Interviewer: The target is the Amphi-Trp domain-containing protein from Pseudoclavibacter, and the binder is a small designed protein.
Target sequence: MSEVKTYMRTASAEADAGEEALTEVTDKLVQRLVEAGAADGVTIPQSEVEVEVLVDDTLNLWDATATWSGTGATSSEPEETPMTGE
Starting binder sequence: SRLEREADRLLDDEAAELRAMLEAGATENQVYDLFDRNHLAYLAIRSRMTPAEKLSWFARNGGRTYEKMFGFMLRRIREDLAAQ

In silico complex, binder last:
Amino acid sequence: MSEVKTYMRTASAEADAGEEALTEVTDKLVQRLVEAGAADGVTIPQSEVEVEVLVDDTLNLWDATATWSGTGATSSEPEETPMTGE
Amino acid sequence: SRLEREADRLLDDEAAELRAMLEAGATENQVYDLFDRNHLAYLAIRSRMTPAEKLSWFARNGGRTYEKMFGFMLRRIREDLAAQ
């Protein structure tokens, strides 16, 4: 598990659907990326996923790409819940 | 144009690769990996096209997003394989 692994998923949306539709598409895209890692036994923290959106004004499309790179299987804390349960 | 032919070739190569991997019993993650790699390659080619080239290629391919074109390709290949 010392090799850097890269995960990437893509989606497109018509630009006339509005910015709220873009947010929904990008949220779904991030979820799909995390699921892709999980299928390989790689835990991808959603906060580390980078999303890039490109606009094509000629075709009136938004093209979204979600990427993550890292060593994959190691996470410091699963939910970052500092518990002092006594 | 050269870029339009590159995009056409990308789709043809993807269809051949998709068929081969489905024949070999590919997982859903493997199919998605193929899709996303080729989607990015398509976007890179498209980003270098002139507006006229983009409109021409897009119209010839039904005015569809790459995702819809891949879905059609996948469904047709699965139907062909199931008919054996």
Structures and outcomes alike are computed here, not measured, so experiments could show binding effects that differ from these model predictions. The first design puts glutamine in place of Asp33 and asparagine in place of Phe35. What happens?

Designer: Both residues sit on the binder's helix 2. Asp33 forms a salt bridge with the target's Arg9, while Phe35 only grazes the target's Thr10. Predicted affinity is about unchanged, so the baseline stays as it is. Gln33 keeps just a light touch on Arg9, and Asn35 has no lasting contact. Binder His39 trades a hydrogen bond with target Ser12 for one with target Asp63, which may help offset the lost charge pairing.

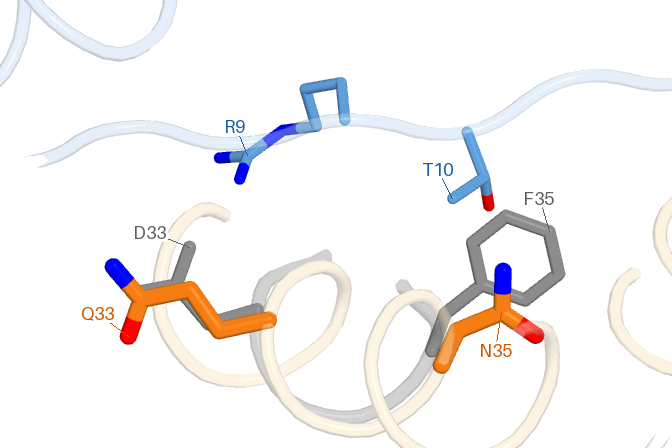
Close-up of glutamine in place of Asp33 and asparagine in place of Phe35, with old side chains gray, new ones orange, and the target's Arg9 and Thr10 blue. Here and below, any dashes link polar atoms that lie close in one sampled model; the text counts only contacts that most of the models share.

Interviewer: Next, glutamate in place of Asp36 and proline in place of Glu67.

Designer: Asp36, on helix 2, is busy: it pairs with the target's Arg9, lies against Met8 and Arg9, and hydrogen-bonds to both the side chain and the backbone of Thr10. Glu67, on helix 4, lightly touches target Ala11 and Ser12. Predicted affinity is lower, and the baseline stands. The model gives no reliable placement for this design, so its new contacts can't be read. Glutamate keeps the negative charge but is longer, which may not suit the space Asp36 fills; proline could also be responsible.

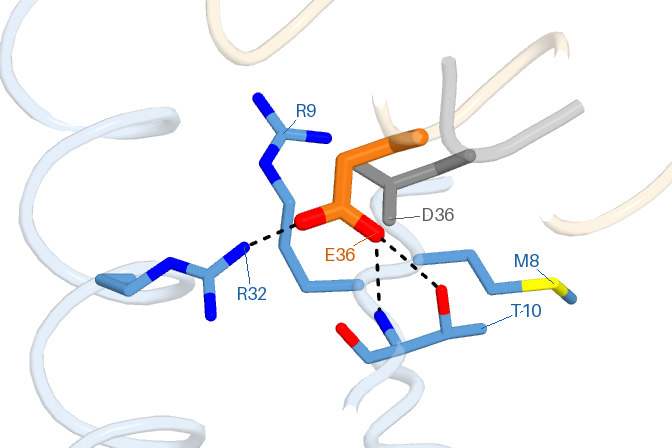
Close-up of glutamate in place of Asp36, with the target's Met8, Arg9, Thr10 and Arg32.

Interviewer: What about proline in place of Phe35, together with glutamate in place of Asp36?

Designer: The old residues are the same helix 2 neighbors: Phe35 with its slight touch on target Thr10, and Asp36 with its Arg9 salt bridge and Thr10 hydrogen bonds. Predicted affinity decreases, and neither replacement is kept. Again the predicted placement is too uncertain to interpret. Proline tends to disrupt helices, so it may contribute alongside the longer acid, but the two effects can't be separated.

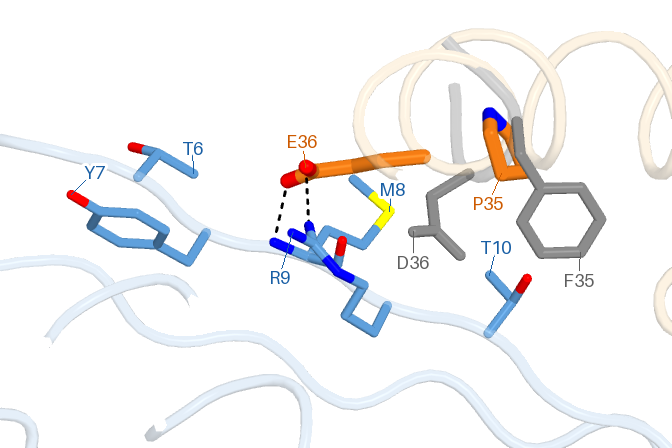
Close-up of proline in place of Phe35 and glutamate in place of Asp36, with the target's Thr6, Tyr7, Met8, Arg9 and Thr10.

Interviewer: The following design has lysine in place of Tyr32 and glycine in place of Asp36.

Designer: Tyr32, on helix 2, rests against the target's Arg9, the same residue that Asp36 pairs with. Predicted affinity is much lower, so the baseline is unchanged. No dependable pose comes out. A likely reason is charge: lysine brings a positive group toward a positive arginine, while glycine removes the negative one that balanced it.

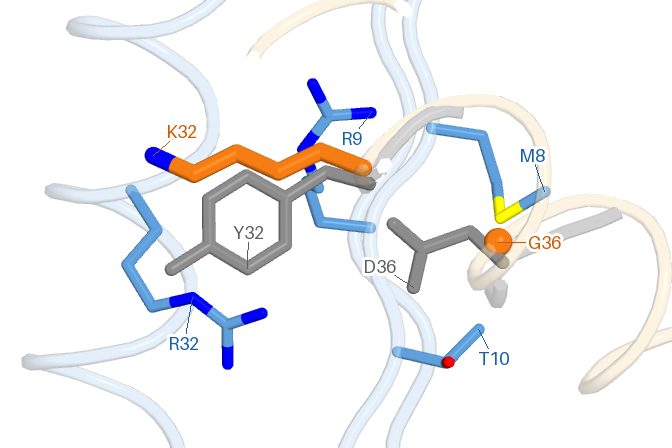
Close-up of lysine in place of Tyr32 and glycine in place of Asp36, the new design laid onto the earlier design's pose, with the target's Met8, Arg9, Thr10 and Arg32.

Interviewer: Then glutamate in place of Asp36 is combined with histidine in place of Leu43.

Designer: Asp36 holds target Arg9 and Thr10 as before. Leu43, further along helix 2, lies against the target's Asp63. Here predicted affinity falls by a large margin, and the baseline remains. The new contacts are unresolved. Histidine is more polar than leucine and differently shaped, so it may fit poorly, but the change at Asp36 clouds the reading.

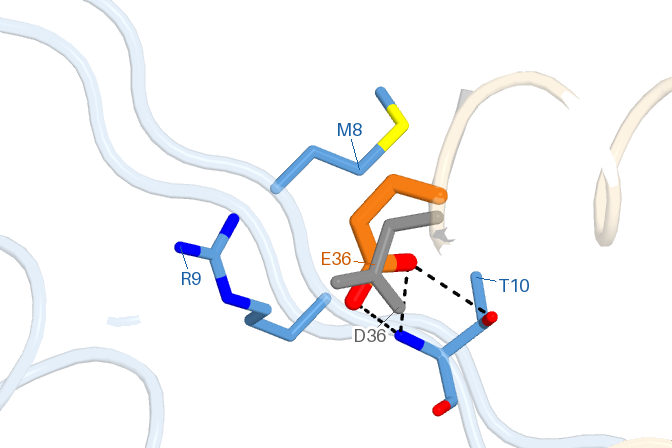
Close-up of glutamate in place of Asp36, with the target's Met8, Arg9 and Thr10.

Interviewer: Now a triple: glutamate in place of Arg37, alanine in place of Leu43, and lysine in place of Arg46.

Designer: All three are on helix 2. Arg37 makes no lasting contact with the target, and Leu43 rests on target Asp63. Arg46 forms salt bridges with target Asp56 and Asp63 and also covers Leu59. Predicted affinity is lower, and nothing is carried forward. The model isn't sure where this binder sits. Alanine offers less surface than leucine, a plausible part of the loss, though no single replacement can be blamed.

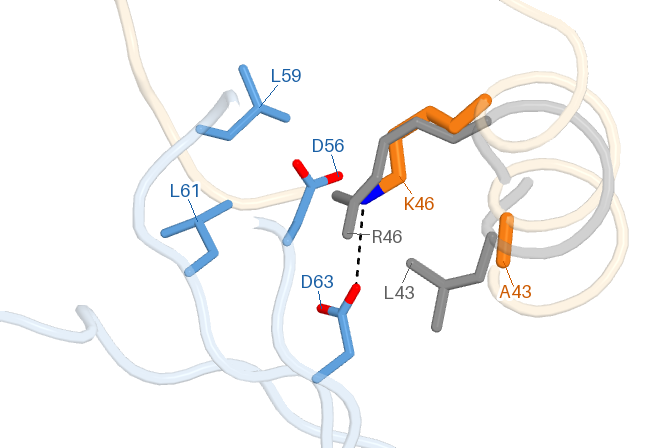
Close-up of alanine in place of Leu43 and lysine in place of Arg46, with the target's Asp56, Leu59, Leu61 and Asp63.

Interviewer: Another triple: glutamate in place of Asp36, methionine in place of Leu40, and lysine in place of Pro51.

Designer: Asp36 has its usual partners, target Arg9 and Thr10. Leu40, also on helix 2, lies against target Met8 and Thr10, and Pro51, on helix 3, just reaches Thr58. Predicted affinity decreases, leaving the baseline in place. With no trustworthy pose, the contacts don't explain which replacement matters. The longer acid at position 36 remains a reasonable suspect, no more.

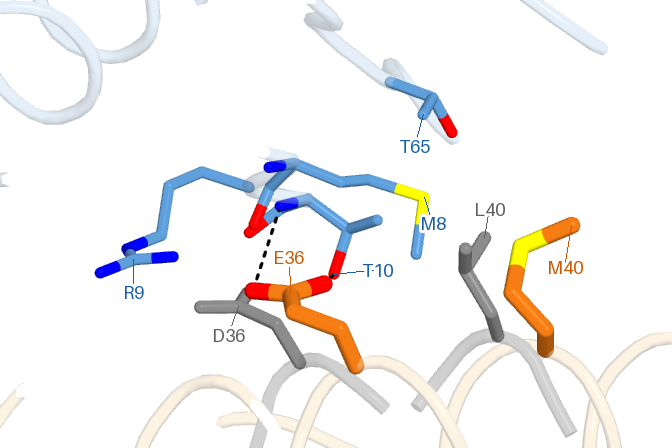
Close-up of glutamate in place of Asp36 and methionine in place of Leu40, with the target's Met8, Arg9, Thr10 and Thr65.

Interviewer: Next come arginine in place of Phe35 and aspartate in place of Glu67.

Designer: In the baseline, Phe35 grazes target Thr10, and Glu67 lightly touches Ala11 and Ser12. Predicted affinity is higher, so both replacements enter the baseline. Asp67 now sits against Ala11 and Ser12, and hydrogen-bonds to Ser12 through both its side chain and its backbone. Arg35 hydrogen-bonds to the backbone of Thr10, but lies near the target's Arg32, a like charge. The shorter acid at position 67 probably suits polar Ser12 better, though the pair is only tested together.

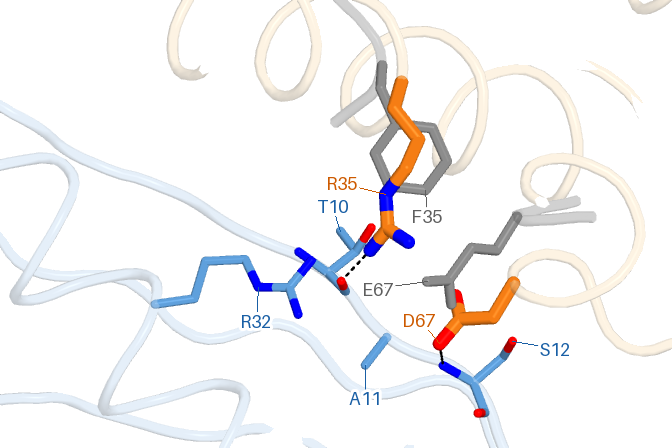
Close-up of arginine in place of Phe35 and aspartate in place of Glu67, with the target's Thr10, Ala11, Ser12 and Arg32.

Interviewer: On that baseline, alanine goes in place of Leu40 and valine in place of Lys54.

Designer: Leu40 covers target Met8 and Thr10. Lys54, on helix 3, pairs with the target's Asp56 and lies along Thr58 and Leu59. Predicted affinity is far lower, and the baseline holds. The pose is not dependable. Valine has no charge to offer Asp56, and alanine is smaller than leucine, so both may cost something.

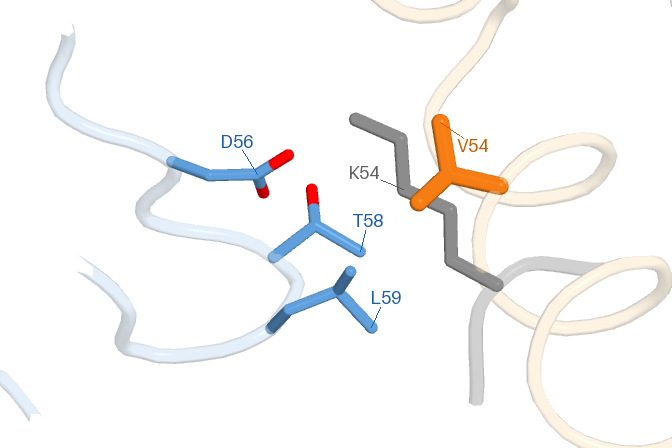
Close-up of valine in place of Lys54, with the target's Asp56, Thr58 and Leu59.

Interviewer: How about asparagine in place of His39 and phenylalanine in place of Leu40?

Designer: His39, on helix 2, hydrogen-bonds to target Thr10 and Asp63 and rests on Thr10 and Ala11. Its neighbor Leu40 covers Met8 and Thr10. Predicted affinity is lower, and both replacements are dropped. Phe40 still reaches Met8 and Thr10, but Asn39 keeps only the Thr10 hydrogen bond. Asparagine is smaller than histidine, which may explain the lost contact, although bulky phenylalanine could also disturb the fit.

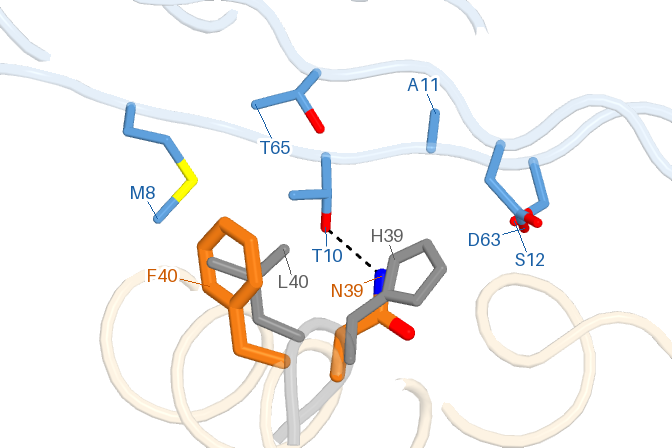
Close-up of asparagine in place of His39 and phenylalanine in place of Leu40, with the target's Met8, Thr10, Ala11, Ser12, Asp63 and Thr65.

Interviewer: Then glutamine in place of Asn29 and glutamate in place of Leu55.

Designer: Asn29, on helix 2, hydrogen-bonds to target Arg9 and to the backbone of Ala36, which it also rests on. Leu55, on helix 3, touches target Thr58. Predicted affinity increases, and both replacements join the baseline. Gln29 keeps the Arg9 hydrogen bond, gives up the one to Ala36, and now covers both Ala36 and Ala39. Glu55 still touches Thr58. Glutamine's extra length may account for the wider reach, but the gain belongs to the pair.

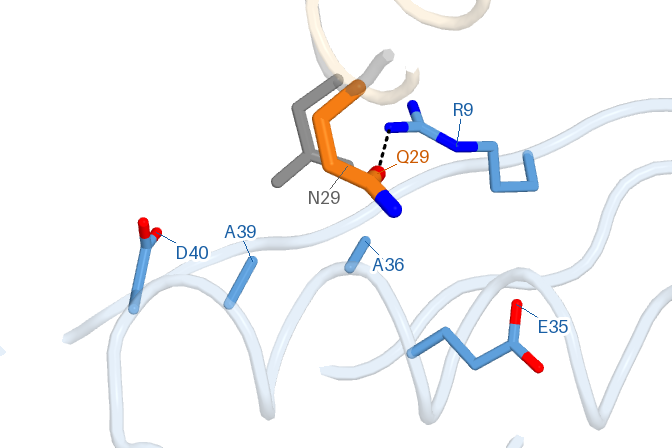
Close-up of glutamine in place of Asn29, with the target's Arg9, Glu35, Ala36, Ala39 and Asp40.

Interviewer: The next design has leucine in place of Tyr32 and aspartate in place of Gly71.

Designer: Tyr32 lies against two target arginines, Arg9 and Arg32. Gly71, on helix 4, has no lasting contact with the target. Predicted affinity is higher again, and the baseline takes on both. Leu32 keeps Arg9 but loses Arg32, and Asp71 remains without a steady partner. The contacts therefore don't explain the gain.

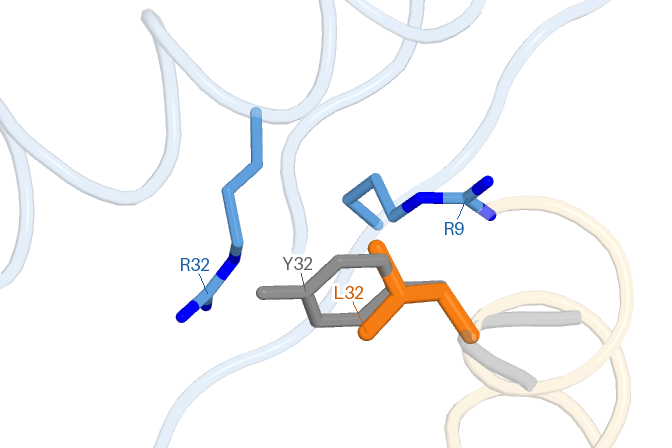
Close-up of leucine in place of Tyr32, with the target's Arg9 and Arg32.

Interviewer: And lysine in place of Arg35, glycine in place of Leu43, and glutamate in place of Arg46?

Designer: Arg35 hydrogen-bonds to the backbone of target Thr10, close to Arg32. Leu43 rests on Asp63, while Arg46 pairs with Asp56 and Asp63 and covers Leu59. Predicted affinity drops sharply, so the baseline stays put. The new pose can't be trusted. Glutamate would set a negative charge against two target aspartates, a likely source of repulsion, though the other two replacements may add to the loss.

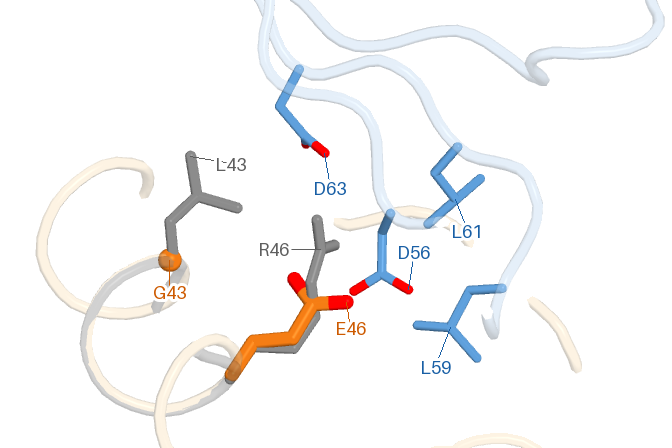
Close-up of glycine in place of Leu43 and glutamate in place of Arg46, the new design laid onto the earlier design's pose, with the target's Asp56, Leu59, Leu61 and Asp63.

Interviewer: Now valine in place of Leu40, arginine in place of Gly63, and methionine in place of Arg64.

Designer: Leu40 covers target Met8 and Thr10. Gly63 and Arg64, in the loop before helix 4, have no lasting target contact. Predicted affinity increases, and all three become part of the baseline. Val40 keeps Met8 but not Thr10. Arg63 brushes Thr58 and Leu59, Met64 brushes Leu61, and the binder's Arg46 now rests on Leu61 too. Added contact around nonpolar Leu61 may help, but the three can't be ranked.

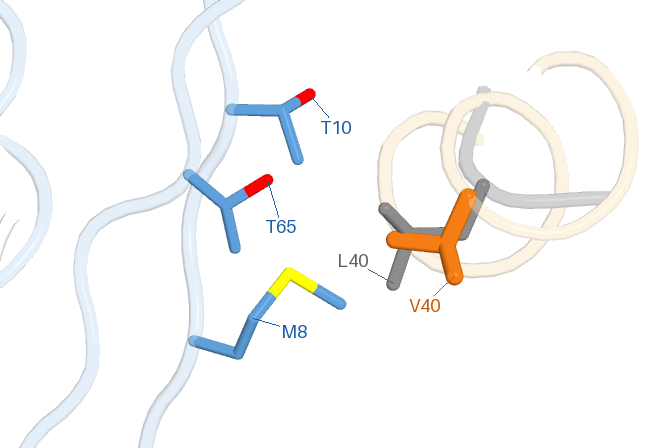
Close-up of valine in place of Leu40, with the target's Met8, Thr10 and Thr65.

Interviewer: What do threonine in place of Asp36 and proline in place of Arg63 do?

Designer: Asp36 still pairs with target Arg9 and hydrogen-bonds to Thr10, and Arg63 brushes Thr58 and Leu59. Predicted affinity is much lower, and the baseline is kept. The binder settles in a different pose, where Thr36 has no lasting contact and Pro63 lies on Leu61. Uncharged threonine can't replace the salt bridge to Arg9, which may be why the old placement is lost.

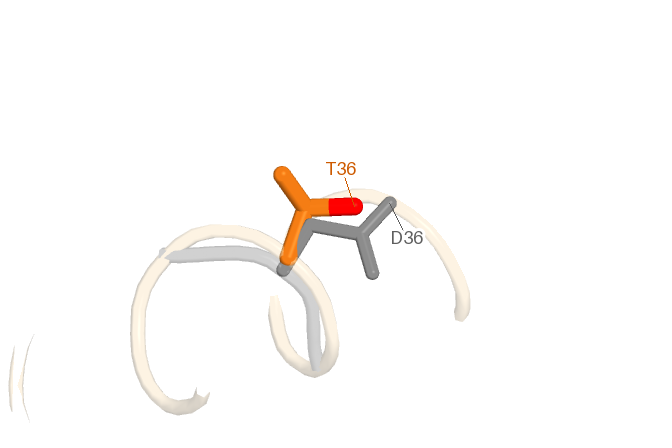
Close-up of threonine in place of Asp36, the old binder laid onto the new pose, with no target residue close enough to be drawn.

Interviewer: Next, glutamine in place of Asp33 and arginine in place of Lys54.

Designer: Asp33 pairs with target Arg9. Lys54 pairs with Asp56 and rests on Leu59. Predicted affinity decreases greatly, and neither replacement is retained. Arg54 actually keeps both contacts and adds a hydrogen bond to Thr58, while Gln33 only brushes Arg9. Nearby, Leu32 loses Arg9, Gln29 loses Ala39, and Asp36 loses some contact with Thr10. Weaker charge pairing at Arg9 may contribute, yet the first design makes the same change at Asp33 with little effect, so the cause stays open.

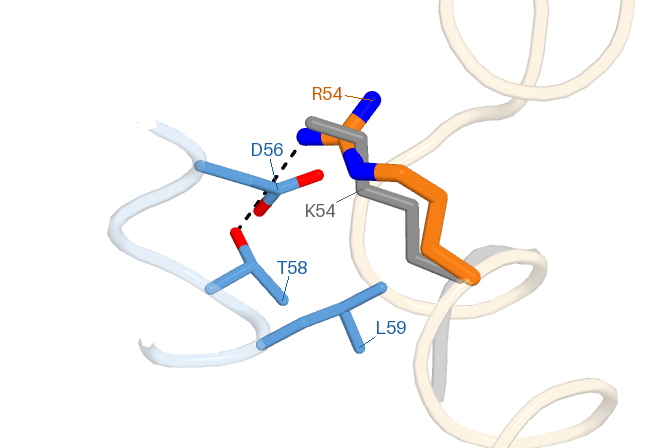
Close-up of arginine in place of Lys54, with the target's Asp56, Thr58 and Leu59.

Interviewer: Then arginine in place of Thr65 and glutamine in place of Tyr66.

Designer: Thr65, at the end of the loop, rests on target Ser12 and Ala13. Tyr66, which begins helix 4, hydrogen-bonds to Ser12 through its backbone. Predicted affinity is far lower, and the baseline doesn't change. Arg65 gains a salt bridge with Glu14 and touches Leu61, but Gln66 loses its Ser12 hydrogen bond. Elsewhere, Leu32 lets go of Arg9 and Asp67 of Ala11. The new salt bridge evidently doesn't make up for the rest, and the contacts don't say which replacement does the harm.

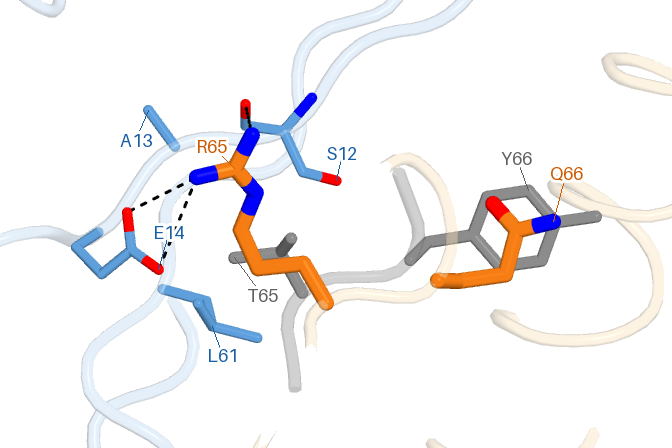
Close-up of arginine in place of Thr65 and glutamine in place of Tyr66, with the target's Ser12, Ala13, Glu14 and Leu61.

Interviewer: Another triple: serine in place of Arg35, alanine in place of Glu55, and isoleucine in place of Asp67.

Designer: Arg35 now has only the like-charged target Arg32 close by, and Glu55 lightly touches Thr58 and Leu59. Asp67 lies on Ala11 and Ser12, with side-chain and backbone hydrogen bonds to Ser12. Predicted affinity falls steeply, and all three are left out. Ile67 keeps only Ala11, Ser35 touches nothing lasting, and Ala55 just brushes Leu59. Isoleucine's side chain can't hydrogen-bond to Ser12, the clearest candidate for the loss, though not an isolated one.

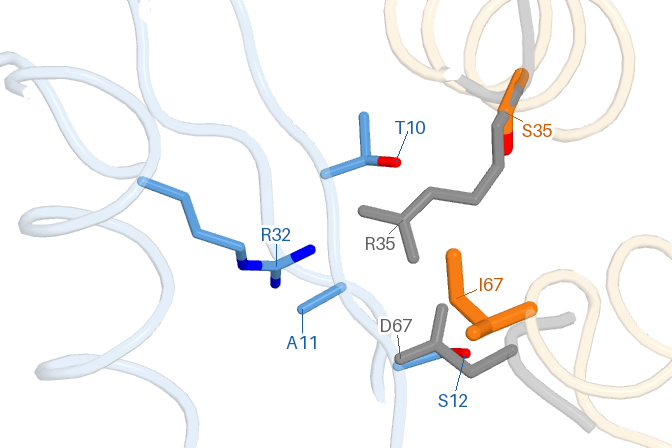
Close-up of serine in place of Arg35 and isoleucine in place of Asp67, with the target's Thr10, Ala11, Ser12 and Arg32.

Interviewer: And asparagine in place of Asp36, arginine in place of Lys54, and arginine in place of Lys68?

Designer: Asp36 pairs with target Arg9, Lys54 with Asp56, and Lys68, on helix 4, with Glu14. Predicted affinity is much lower, so the baseline survives intact. The pose shifts: Asn36 and Arg54 lose lasting contact, while Arg68 pairs with Asp56 and Asp63 instead. Asparagine lacks the charge that Arg9 pairs with, a plausible trigger, though three replacements change at once.

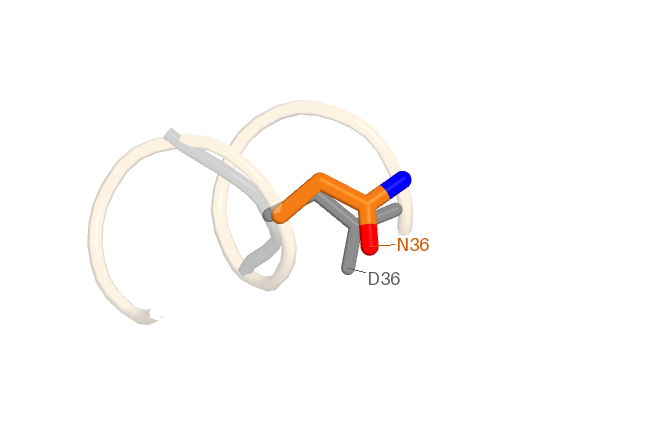
Close-up of asparagine in place of Asp36, the old binder laid onto the new pose, with no target residue close enough to be drawn.

Interviewer: Which design is best overall, and what does it contain?

Designer: It is the one that adds Val40, Arg63 and Met64 to the earlier gains: Arg35 and Asp67, Gln29 and Glu55, Leu32 and Asp71. Its predicted affinity is much higher than the starting design's, and its modelled interface is confident.
Final binder sequence: SRLEREADRLLDDEAAELRAMLEAGATEQQVLDLRDRNHVAYLAIRSRMTPAEKESWFARNGRMTYDKMFDFMLRRIREDLAAQ

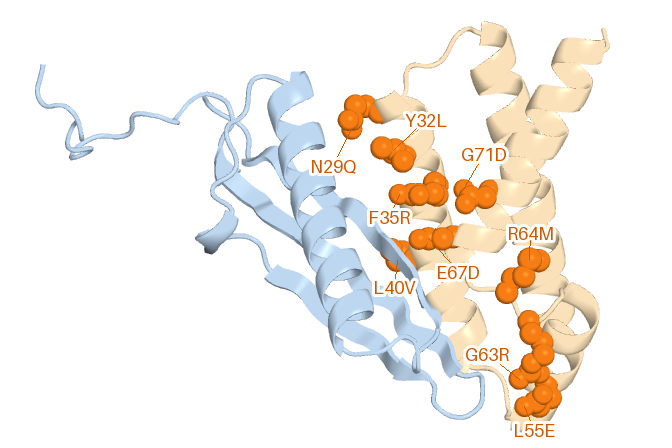
The whole final complex, with the target pale blue, the binder pale orange, and side chains that differ from the start shown as orange spheres.

Interviewer: So what does this target want from a binder?

Designer: The predictions favor matching its charges first. On helix 2, position 36 wants aspartate, facing target Arg9 and Thr10. Every design with glutamate, glycine, threonine or asparagine there has lower predicted affinity, though always alongside other replacements. Asp33 also pairs with Arg9, but its importance is less certain.

Across the interface, target Asp56 and Asp63 favor positive partners. Arg46 and Lys54 are best kept as they are: even swaps between lysine and arginine occur only in designs that lose predicted affinity. Leu43, beside Asp63, is also worth keeping, since histidine, alanine and glycine all appear in weaker predicted designs.

Near target Ser12, position 67 favors aspartate, a short acid that can hydrogen-bond; proline and isoleucine are best avoided. Thr65, Tyr66 and Lys68 are safest left alone, given the losses when they change.

Along the rest of helix 2, the predictions favor glutamine at 29, a nonpolar leucine at 32 rather than a positive lysine, histidine at 39, and a mid-sized valine at 40 rather than alanine, methionine or phenylalanine. Position 35 is less clear: arginine arrives with a gain, yet it sits near a like charge. Most of these replacements come in groups, so single changes would be the way to settle which ones matter.